# Redesigning a minibinder against an Anaerosolibacter transcriptional repressor

The surface covered by this binder, on a transcriptional repressor from Anaerosolibacter sp., consisted of two loop segments and the helices beside them. One loop offered a threonine, the other a proline, two methionines and a serine, and the helices added positively charged arginines.

Target sequence: MKELNFDQKLTRNVELVLQVFQAKPFEIFDVIMLLEDINKDAPMMSQRTAYRAVERLMAIGRITCNDVVKGTRKYKLAEGNYCTLVCGKCGRKEQLEINKEITLYQKIYKDYGFAIRSATVKIYGKCSHAC

Starting minibinder, 94 residues: MIEKLLRALESIQRLAQEIEAKAQNPGYDREEVIEELENAEDMFEAYLRKLRRAIRKMEKSSSRSSSDDEAIAEAKRKIPIWERDVERLRRLIA

Structure prediction before any mutation:
Amino acid sequence: MKELNFDQKLTRNVELVLQVFQAKPFEIFDVIMLLEDINKDAPMMSQRTAYRAVERLMAIGRITCNDVVKGTRKYKLAEGNYCTLVCGKCGRKEQLEINKEITLYQKIYKDYGFAIRSATVKIYGKCSHAC
Amino acid sequence: MIEKLLRALESIQRLAQEIEAKAQNPGYDREEVIEELENAEDMFEAYLRKLRRAIRKMEKSSSRSSSDDEAIAEAKRKIPIWERDVERLRRLIA
Repeated sequence: MKELNFDQKLTRNVELVLQVFQAKPFEIFDVIMLLEDINKDAPMMSQRTAYRAVERLMAIGRITCNDVVKGTRKYKLAEGNYCTLVCGKCGRKEQLEINKEITLYQKIYKDYGFAIRSATVKIYGKCSHAC
Repeated sequence: MIEKLLRALESIQRLAQEIEAKAQNPGYDREEVIEELENAEDMFEAYLRKLRRAIRKMEKSSSRSSSDDEAIAEAKRKIPIWERDVERLRRLIA
């Protein structure tokens, strides 16, 4: 397995998109939101370029596809570890941060030699609230 | 409206000039330059369409000011220049 290289060189346009995610590390974006932020003061990026940058950032593991809402892909920075709880009855989704010190992460490193940069977990169940 | 589009197109023109200058360096990254040229071309085309539409809408208006007429005249003068910039970018991408 190839070692992850966090110092990979990015093109100028890919770096601009990454900077938007890094400035708001807990926000969830679609491509239109990214373009609105990038182009707020002056035209800097076309829609085609933004889609390519997002594809590149996903391919190298710097962002993840958080969800698909009404056919629109939602993305977030792949920094940190998060769990999404999905209620199988009402469809309500909640997100919470996973501590890196969870025994599972240590076991994955021990058993597979895999150093986790980030993890996204979906847990399906039923919430205690009235649905 | 027209004035904001003129400033946007001037900004895209400066961006394109910077990319073309980068391409003249002997060690430039060709893939990066092509991506940047394609980005600039996309924006030029989109903003030129917006500008042409804004001119048509303003020319139909019965309440134009003298500053509106000046902006239209400037836009009509600059559009051919920017159209040549787009064509130049296309050749560099090819």

Every structure and outcome described here was computed, and none was measured. Each step made swaps in the working design, meaning the best binder so far. The binder met the target mainly through helix 2, with support from helix 1.

## Step 1. Positions 35 and 38

Swapping Glu35 to Asn and Glu38 to Asp gave a variant that scored below the starting design. Asn35 lost the glutamate's hydrogen bond to target Thr11, and binder Glu32 stopped resting against that threonine. Asp38 formed salt bridges with target Arg48 and Arg52, where Glu38 had reached only Arg52, but this apparently did not compensate.

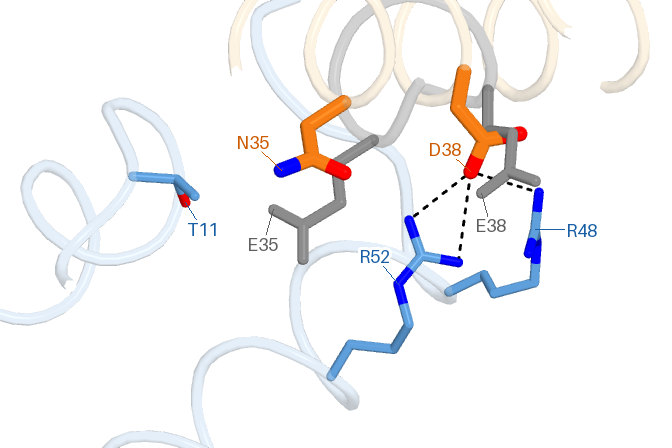
Glu35 to Asn and Glu38 to Asp, with old side chains gray, new ones orange, and target Thr11, Arg48 and Arg52 blue. These views use one predicted model apiece and draw its polar contacts as dashes; only those that persist from model to model count as bonds in the text.

## Step 2. Positions 32, 39 and 42

Glu32 to Leu, Asn39 to Asp and Asp42 to Ser together underperformed badly in silico. The variant could not be placed reliably on the target. Asn39 had hydrogen-bonded to the backbone of target Met44 and Ser46 and to the Ser46 and Thr49 side chains, while Asp42 had engaged target Ser46 and Arg48. Aspartate lacks asparagine's hydrogen-bond donor and serine lacks a charge, so this network plausibly failed, though Leu32 may have contributed.

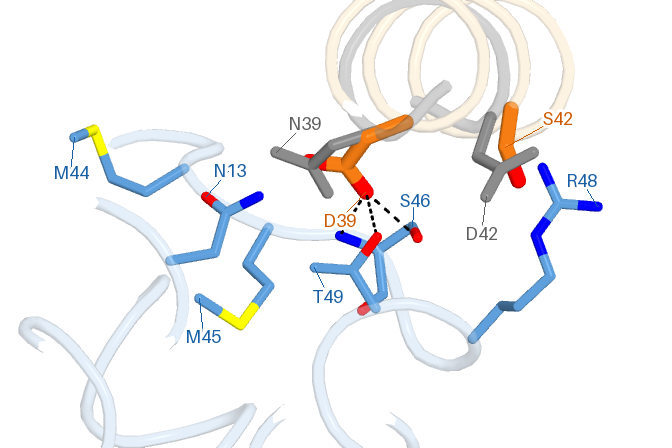
Asn39 to Asp and Asp42 to Ser beside target Met44, Ser46, Arg48 and Thr49.

## Step 3. Positions 11, 35 and 38

With Ser11 to Ile, Glu35 to Lys and Glu38 to Asp, the binder came out far behind in the prediction. Ile11 settled against target Ala42 and Pro43, and Asp38 again paired with target Arg48 and Arg52. Lys35, however, lost the hydrogen bond to target Thr11, and its positive charge may have suited this arginine-rich surface poorly.

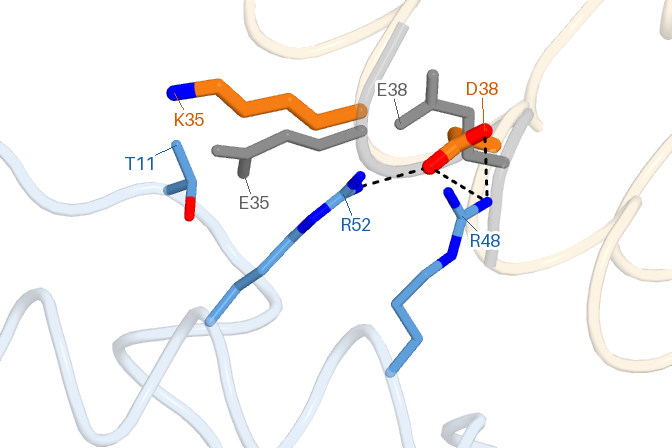
Glu35 to Lys and Glu38 to Asp with target Thr11, Arg48 and Arg52.

## Step 4. Positions 32 and 38

Glu32 to Lys with Glu38 to Asp scored below the working design. Lys32 still lay against target Thr11 but gave up the hydrogen bond to the target's Arg12 backbone, perhaps because lysine cannot replace a carboxylate as an acceptor. The salt bridge from position 38 moved from target Arg52 to Arg48.

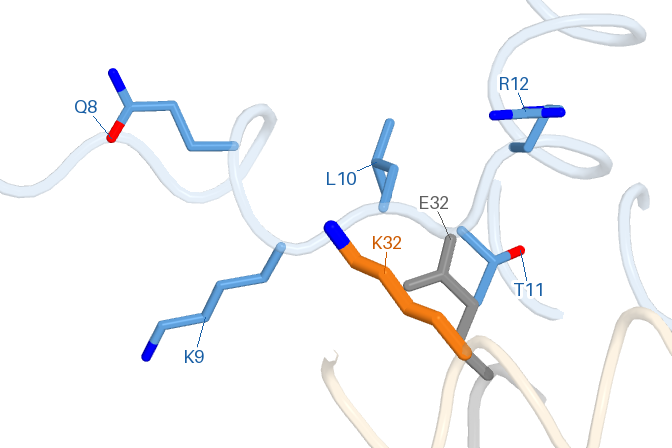
Glu32 to Lys alongside target residues Gln8 through Arg12.

## Step 5. Positions 35 and 36

The pair Glu35 to Pro and Glu36 to Asp underperformed in silico. Binder positions 32, 35 and 36 lost their hold on target Thr11 and Arg12, although Asp36 found a hydrogen bond to target Asn13. Proline, which lacks a backbone amide hydrogen, may also have disturbed helix 2.

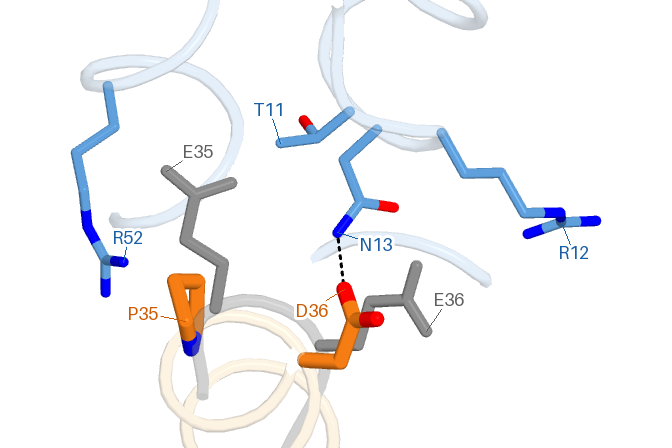
Glu35 to Pro and Glu36 to Asp near target Thr11, Arg12, Asn13 and Arg52.

## Step 6. Positions 28, 32 and 36

Tyr28 to His, Glu32 to Asp and Glu36 to Arg outperformed the starting design in silico, and all three were carried forward. Asp32 preserved the contacts with target Thr11 and the Arg12 backbone, and binder Glu31 now leaned on Thr11 too. Arg36 lay against target Arg12 despite their like charges, while loop position 28 made no lasting contact before or after. The added packing may have helped, but no single swap could be credited.

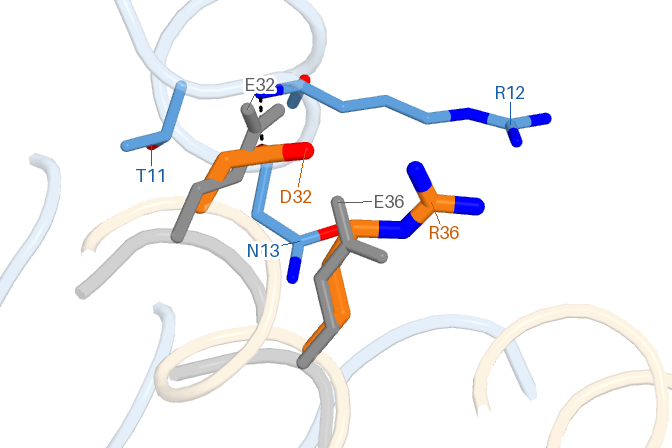
Glu32 to Asp and Glu36 to Arg with target Thr11, Arg12 and Asn13.

## Step 7. Positions 8 and 36

Changing Ala8 to Val and Arg36 to Trp put the binder far below the new working design in the prediction. No dependable arrangement of the complex emerged. Ala8 had rested on target Pro43 and Arg36 on target Arg12, and either site may have struggled to accommodate the bulkier shape.

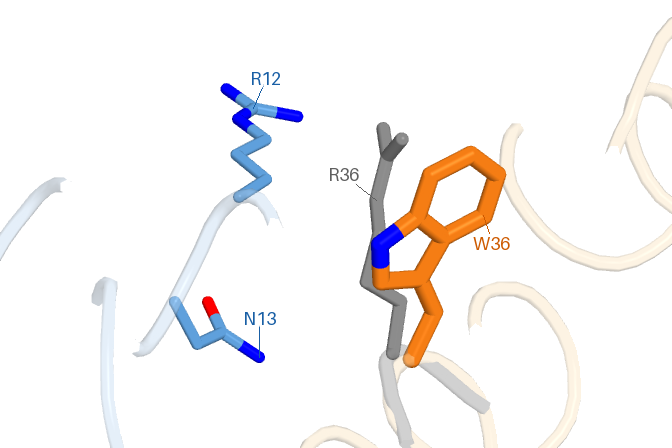
Arg36 to Trp beside target Arg12 and Asn13.

## Step 8. Positions 32, 36 and 43

Asp32 to Glu, Arg36 to Glu and Met43 to Ile scored about level with the working design and were not kept. The two reversions restored their original contacts, and binder Glu31 came away from target Thr11. Ile43 covered target Pro43 through Ser46 as methionine had, suggesting that another sizeable hydrophobic residue could serve there.

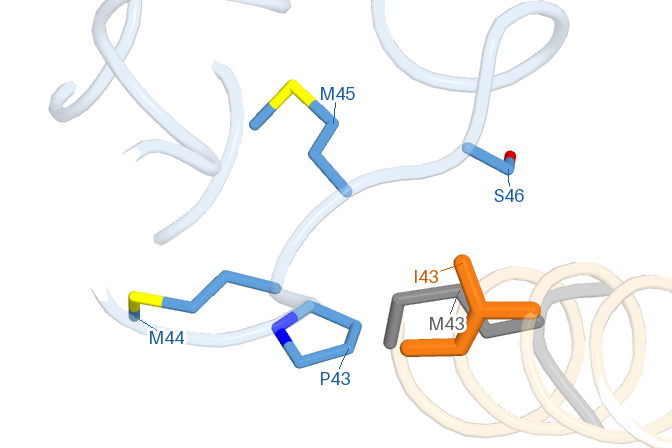
Met43 to Ile with target Pro43, Met44, Met45 and Ser46.

## Step 9. Positions 35 and 43

Glu35 to Asp and Met43 to Leu came out ahead in the prediction, and both entered the working design. The shorter acid left target Thr11 for a hydrogen bond to target Asn13 and a salt bridge with Arg52. Leu43 covered the same target loop as methionine. The new charge pair seemed the likelier explanation, though a better leucine fit could not be excluded.

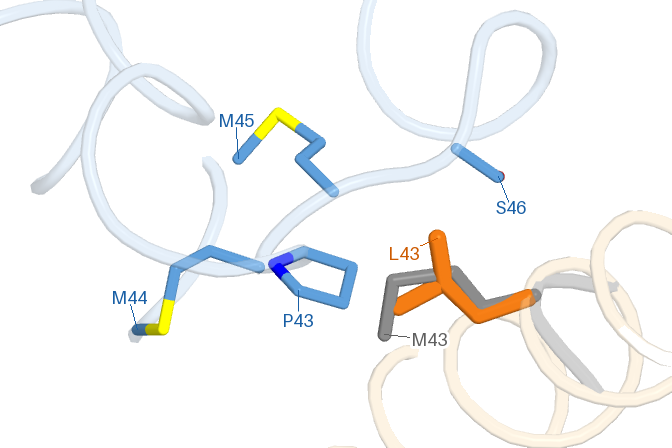
Met43 to Leu beside target residues Pro43 through Ser46.

## Step 10. Positions 8, 36 and 43

A variant carrying Ala8 to Pro, Arg36 to Phe and Leu43 to Val scored far below the working design. Phe36 lost the packing against target Arg12, and the smaller Val43 no longer reached target Met44. Pro8 stayed on target Pro43 but may have strained helix 1. Binder Asp35 gained a hydrogen bond to target Thr11, apparently too little to offset these changes.

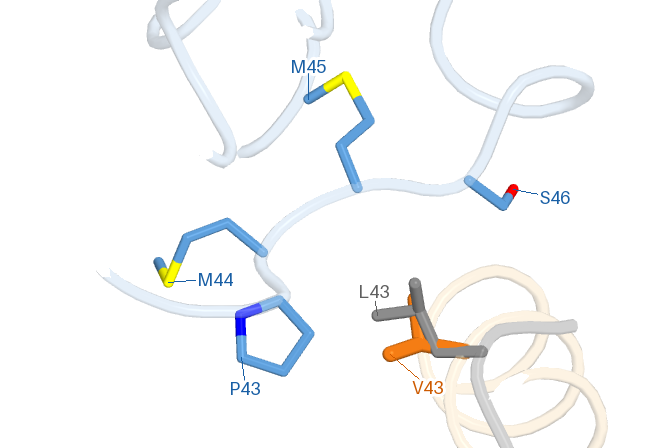
Leu43 to Val with target residues Pro43 through Ser46.

## Step 11. Positions 8 and 84

Ala8 to Asp and Arg84 to Ala left the prediction essentially unchanged, so the working design stood. Asp8 touched target Pro43 much as alanine had, suggesting room for a small charged group. Position 84, in helix 3, had no persistent target contact in either form.

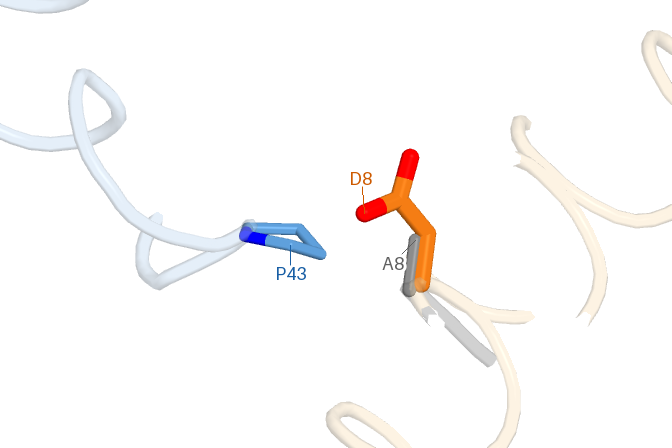
Ala8 to Asp beside target Pro43.

## Step 12. Positions 32 and 35

Asp32 to Pro combined with Asp35 to Arg underperformed by a wide margin in silico. Pro32 let go of target Thr11 and Arg12, while Arg35 replaced the salt bridge to target Arg52 with a presumably repulsive pairing. Binder Leu15, Glu31 and Arg36 also lost their packing against target Met44, Thr11 and Arg12, respectively, although binder Glu38 gained packing against target Arg48.

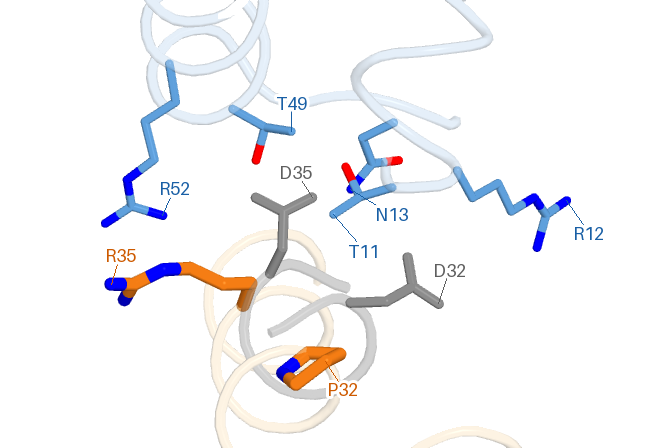
Asp32 to Pro and Asp35 to Arg near target Thr11, Arg12, Asn13 and Arg52.

## Step 13. Positions 29, 42 and 43

After Asp29 to Val, Asp42 to Leu and Leu43 to Ala, the binder came out far behind in the prediction. Its position on the target was uncertain. Asp29 had only grazed target Lys9, so the other swaps were likelier causes: Leu42 could not make aspartate's polar bonds to target Ser46 and Arg48, and Ala43 offered little surface to the target loop.

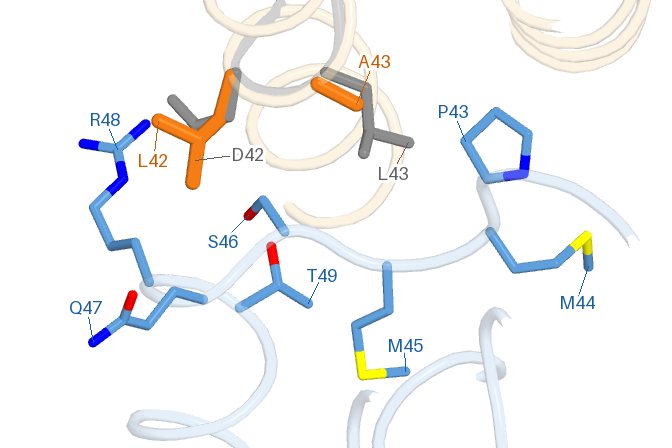
Asp42 to Leu and Leu43 to Ala, overlaid on the working design's pose, with target Pro43 through Thr49.

## Step 14. Positions 15, 38 and 47

Leu15 to Phe, Glu38 to Asp and Tyr47 to Lys scored below the working design. Leu15 and Tyr47 had rested on target Met44 and Pro43, respectively, whereas their replacements only brushed that loop. This looser packing may have outweighed Asp38's added salt bridge to target Arg48 and binder Asp35's new hydrogen bond to target Thr11.

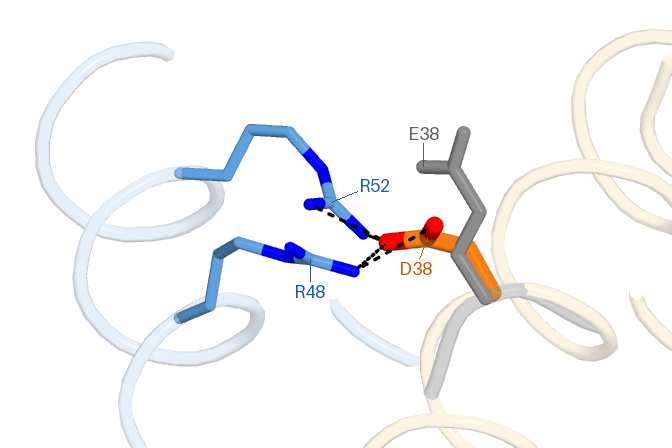
Glu38 to Asp with target Arg48 and Arg52.

## Step 15. Positions 31, 38 and 43

Together, Glu31 to Ala, Glu38 to Gly and Leu43 to Lys underperformed severely in silico. The modelled complex was too uncertain to read contacts from. The swaps removed side chains that had met target Thr11, Arg52 and the loop around Met44. Glycine may also have loosened helix 2, and lysine probably suited the largely nonpolar loop poorly.

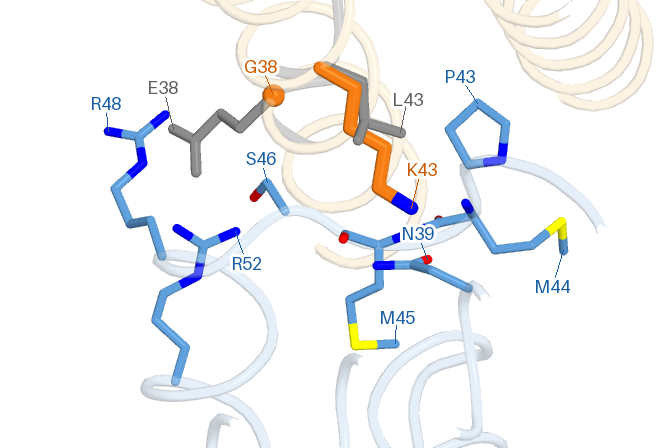
Glu38 to Gly and Leu43 to Lys, overlaid on the working design's pose, with target Pro43 through Ser46, Arg48 and Arg52.

## Step 16. Positions 11 and 38

Ser11 to Ala and Glu38 to Leu roughly tied with the working design and were not retained. Ala11, like serine, only skimmed target Ala42 and Pro43. Leu38 lay against target Arg52 in place of the salt bridge, suggesting that a charge at position 38 was dispensable, perhaps because binder Asp35 also paired with that arginine.

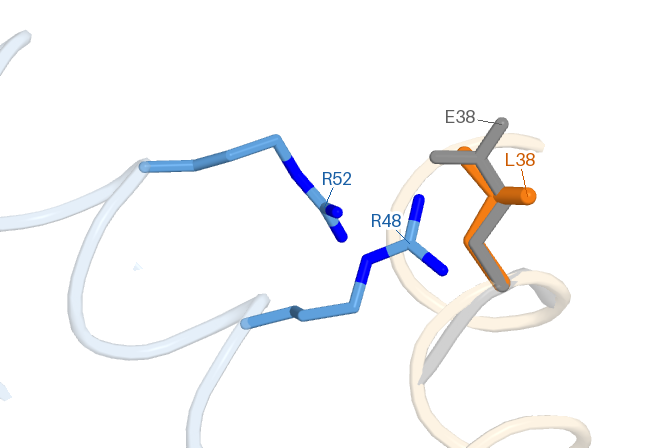
Glu38 to Leu beside target Arg48 and Arg52.

## Step 17. Positions 8, 62 and 78

Ala8 to Asp, Ser62 to Pro and Lys78 to Met scored on a par with the working design, which stayed as it was. Asp8 again kept the contact with target Pro43. Positions 62, in a loop, and 78, in helix 3, did not engage the target consistently before or after.

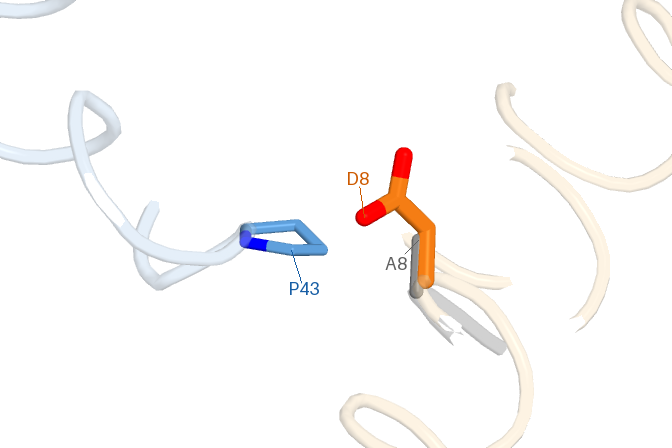
Ala8 to Asp with target Pro43.

## The resulting design

The best design overall came from step 9. It outperformed the start in silico, had a confidently predicted interface, and carried Tyr28 to His, Glu32 to Asp, Glu35 to Asp, Glu36 to Arg and Met43 to Leu.

Final sequence: MIEKLLRALESIQRLAQEIEAKAQNPGHDREDVIDRLENAEDLFEAYLRKLRRAIRKMEKSSSRSSSDDEAIAEAKRKIPIWERDVERLRRLIA

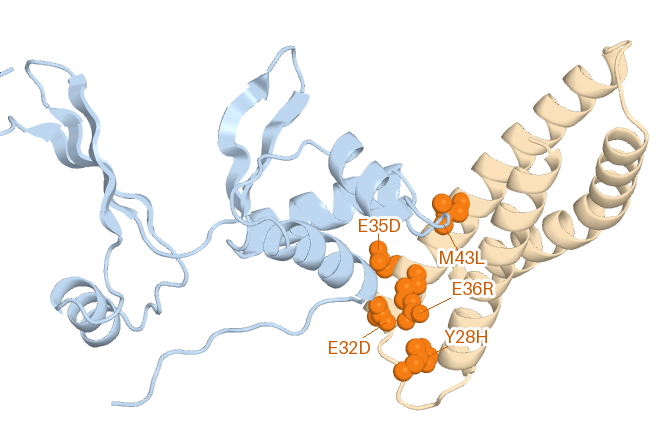
The whole final complex, with the target pale blue, the binder pale orange and side chains that differ from the start as orange spheres.

## What this target wants from a binder

The predictions favored a polar center on helix 2, with binder Asn39 hydrogen-bonding to target Met44, Ser46 and Thr49, and binder Asp42 engaging target Ser46 and Arg48. They also favored acids at binder positions 32 and 35, the first meeting the target's Arg12 backbone and the second, as aspartate, linking target Asn13 and Arg52. At binder position 36, a long, flexible side chain lying along target Arg12 seemed to matter more than charge.

Against target Pro43 through Ser46, the predictions favored a sizeable hydrophobic residue at binder position 43: leucine in the best design, with methionine and isoleucine also accommodated. Binder Ala8, Ile12, Leu15 and Tyr47 completed that patch. Position 8 tolerated aspartate, and position 38, beside target Arg52, accepted glutamate or leucine.

Because swaps always came in groups, the warnings apply to combinations. The predictions disfavored variants with proline in the contacting helices, positive charge at binder position 32 or 35, aromatics at 36, aspartate or glycine at 38, small or charged residues at 43, or replacements for Asn39 and Asp42.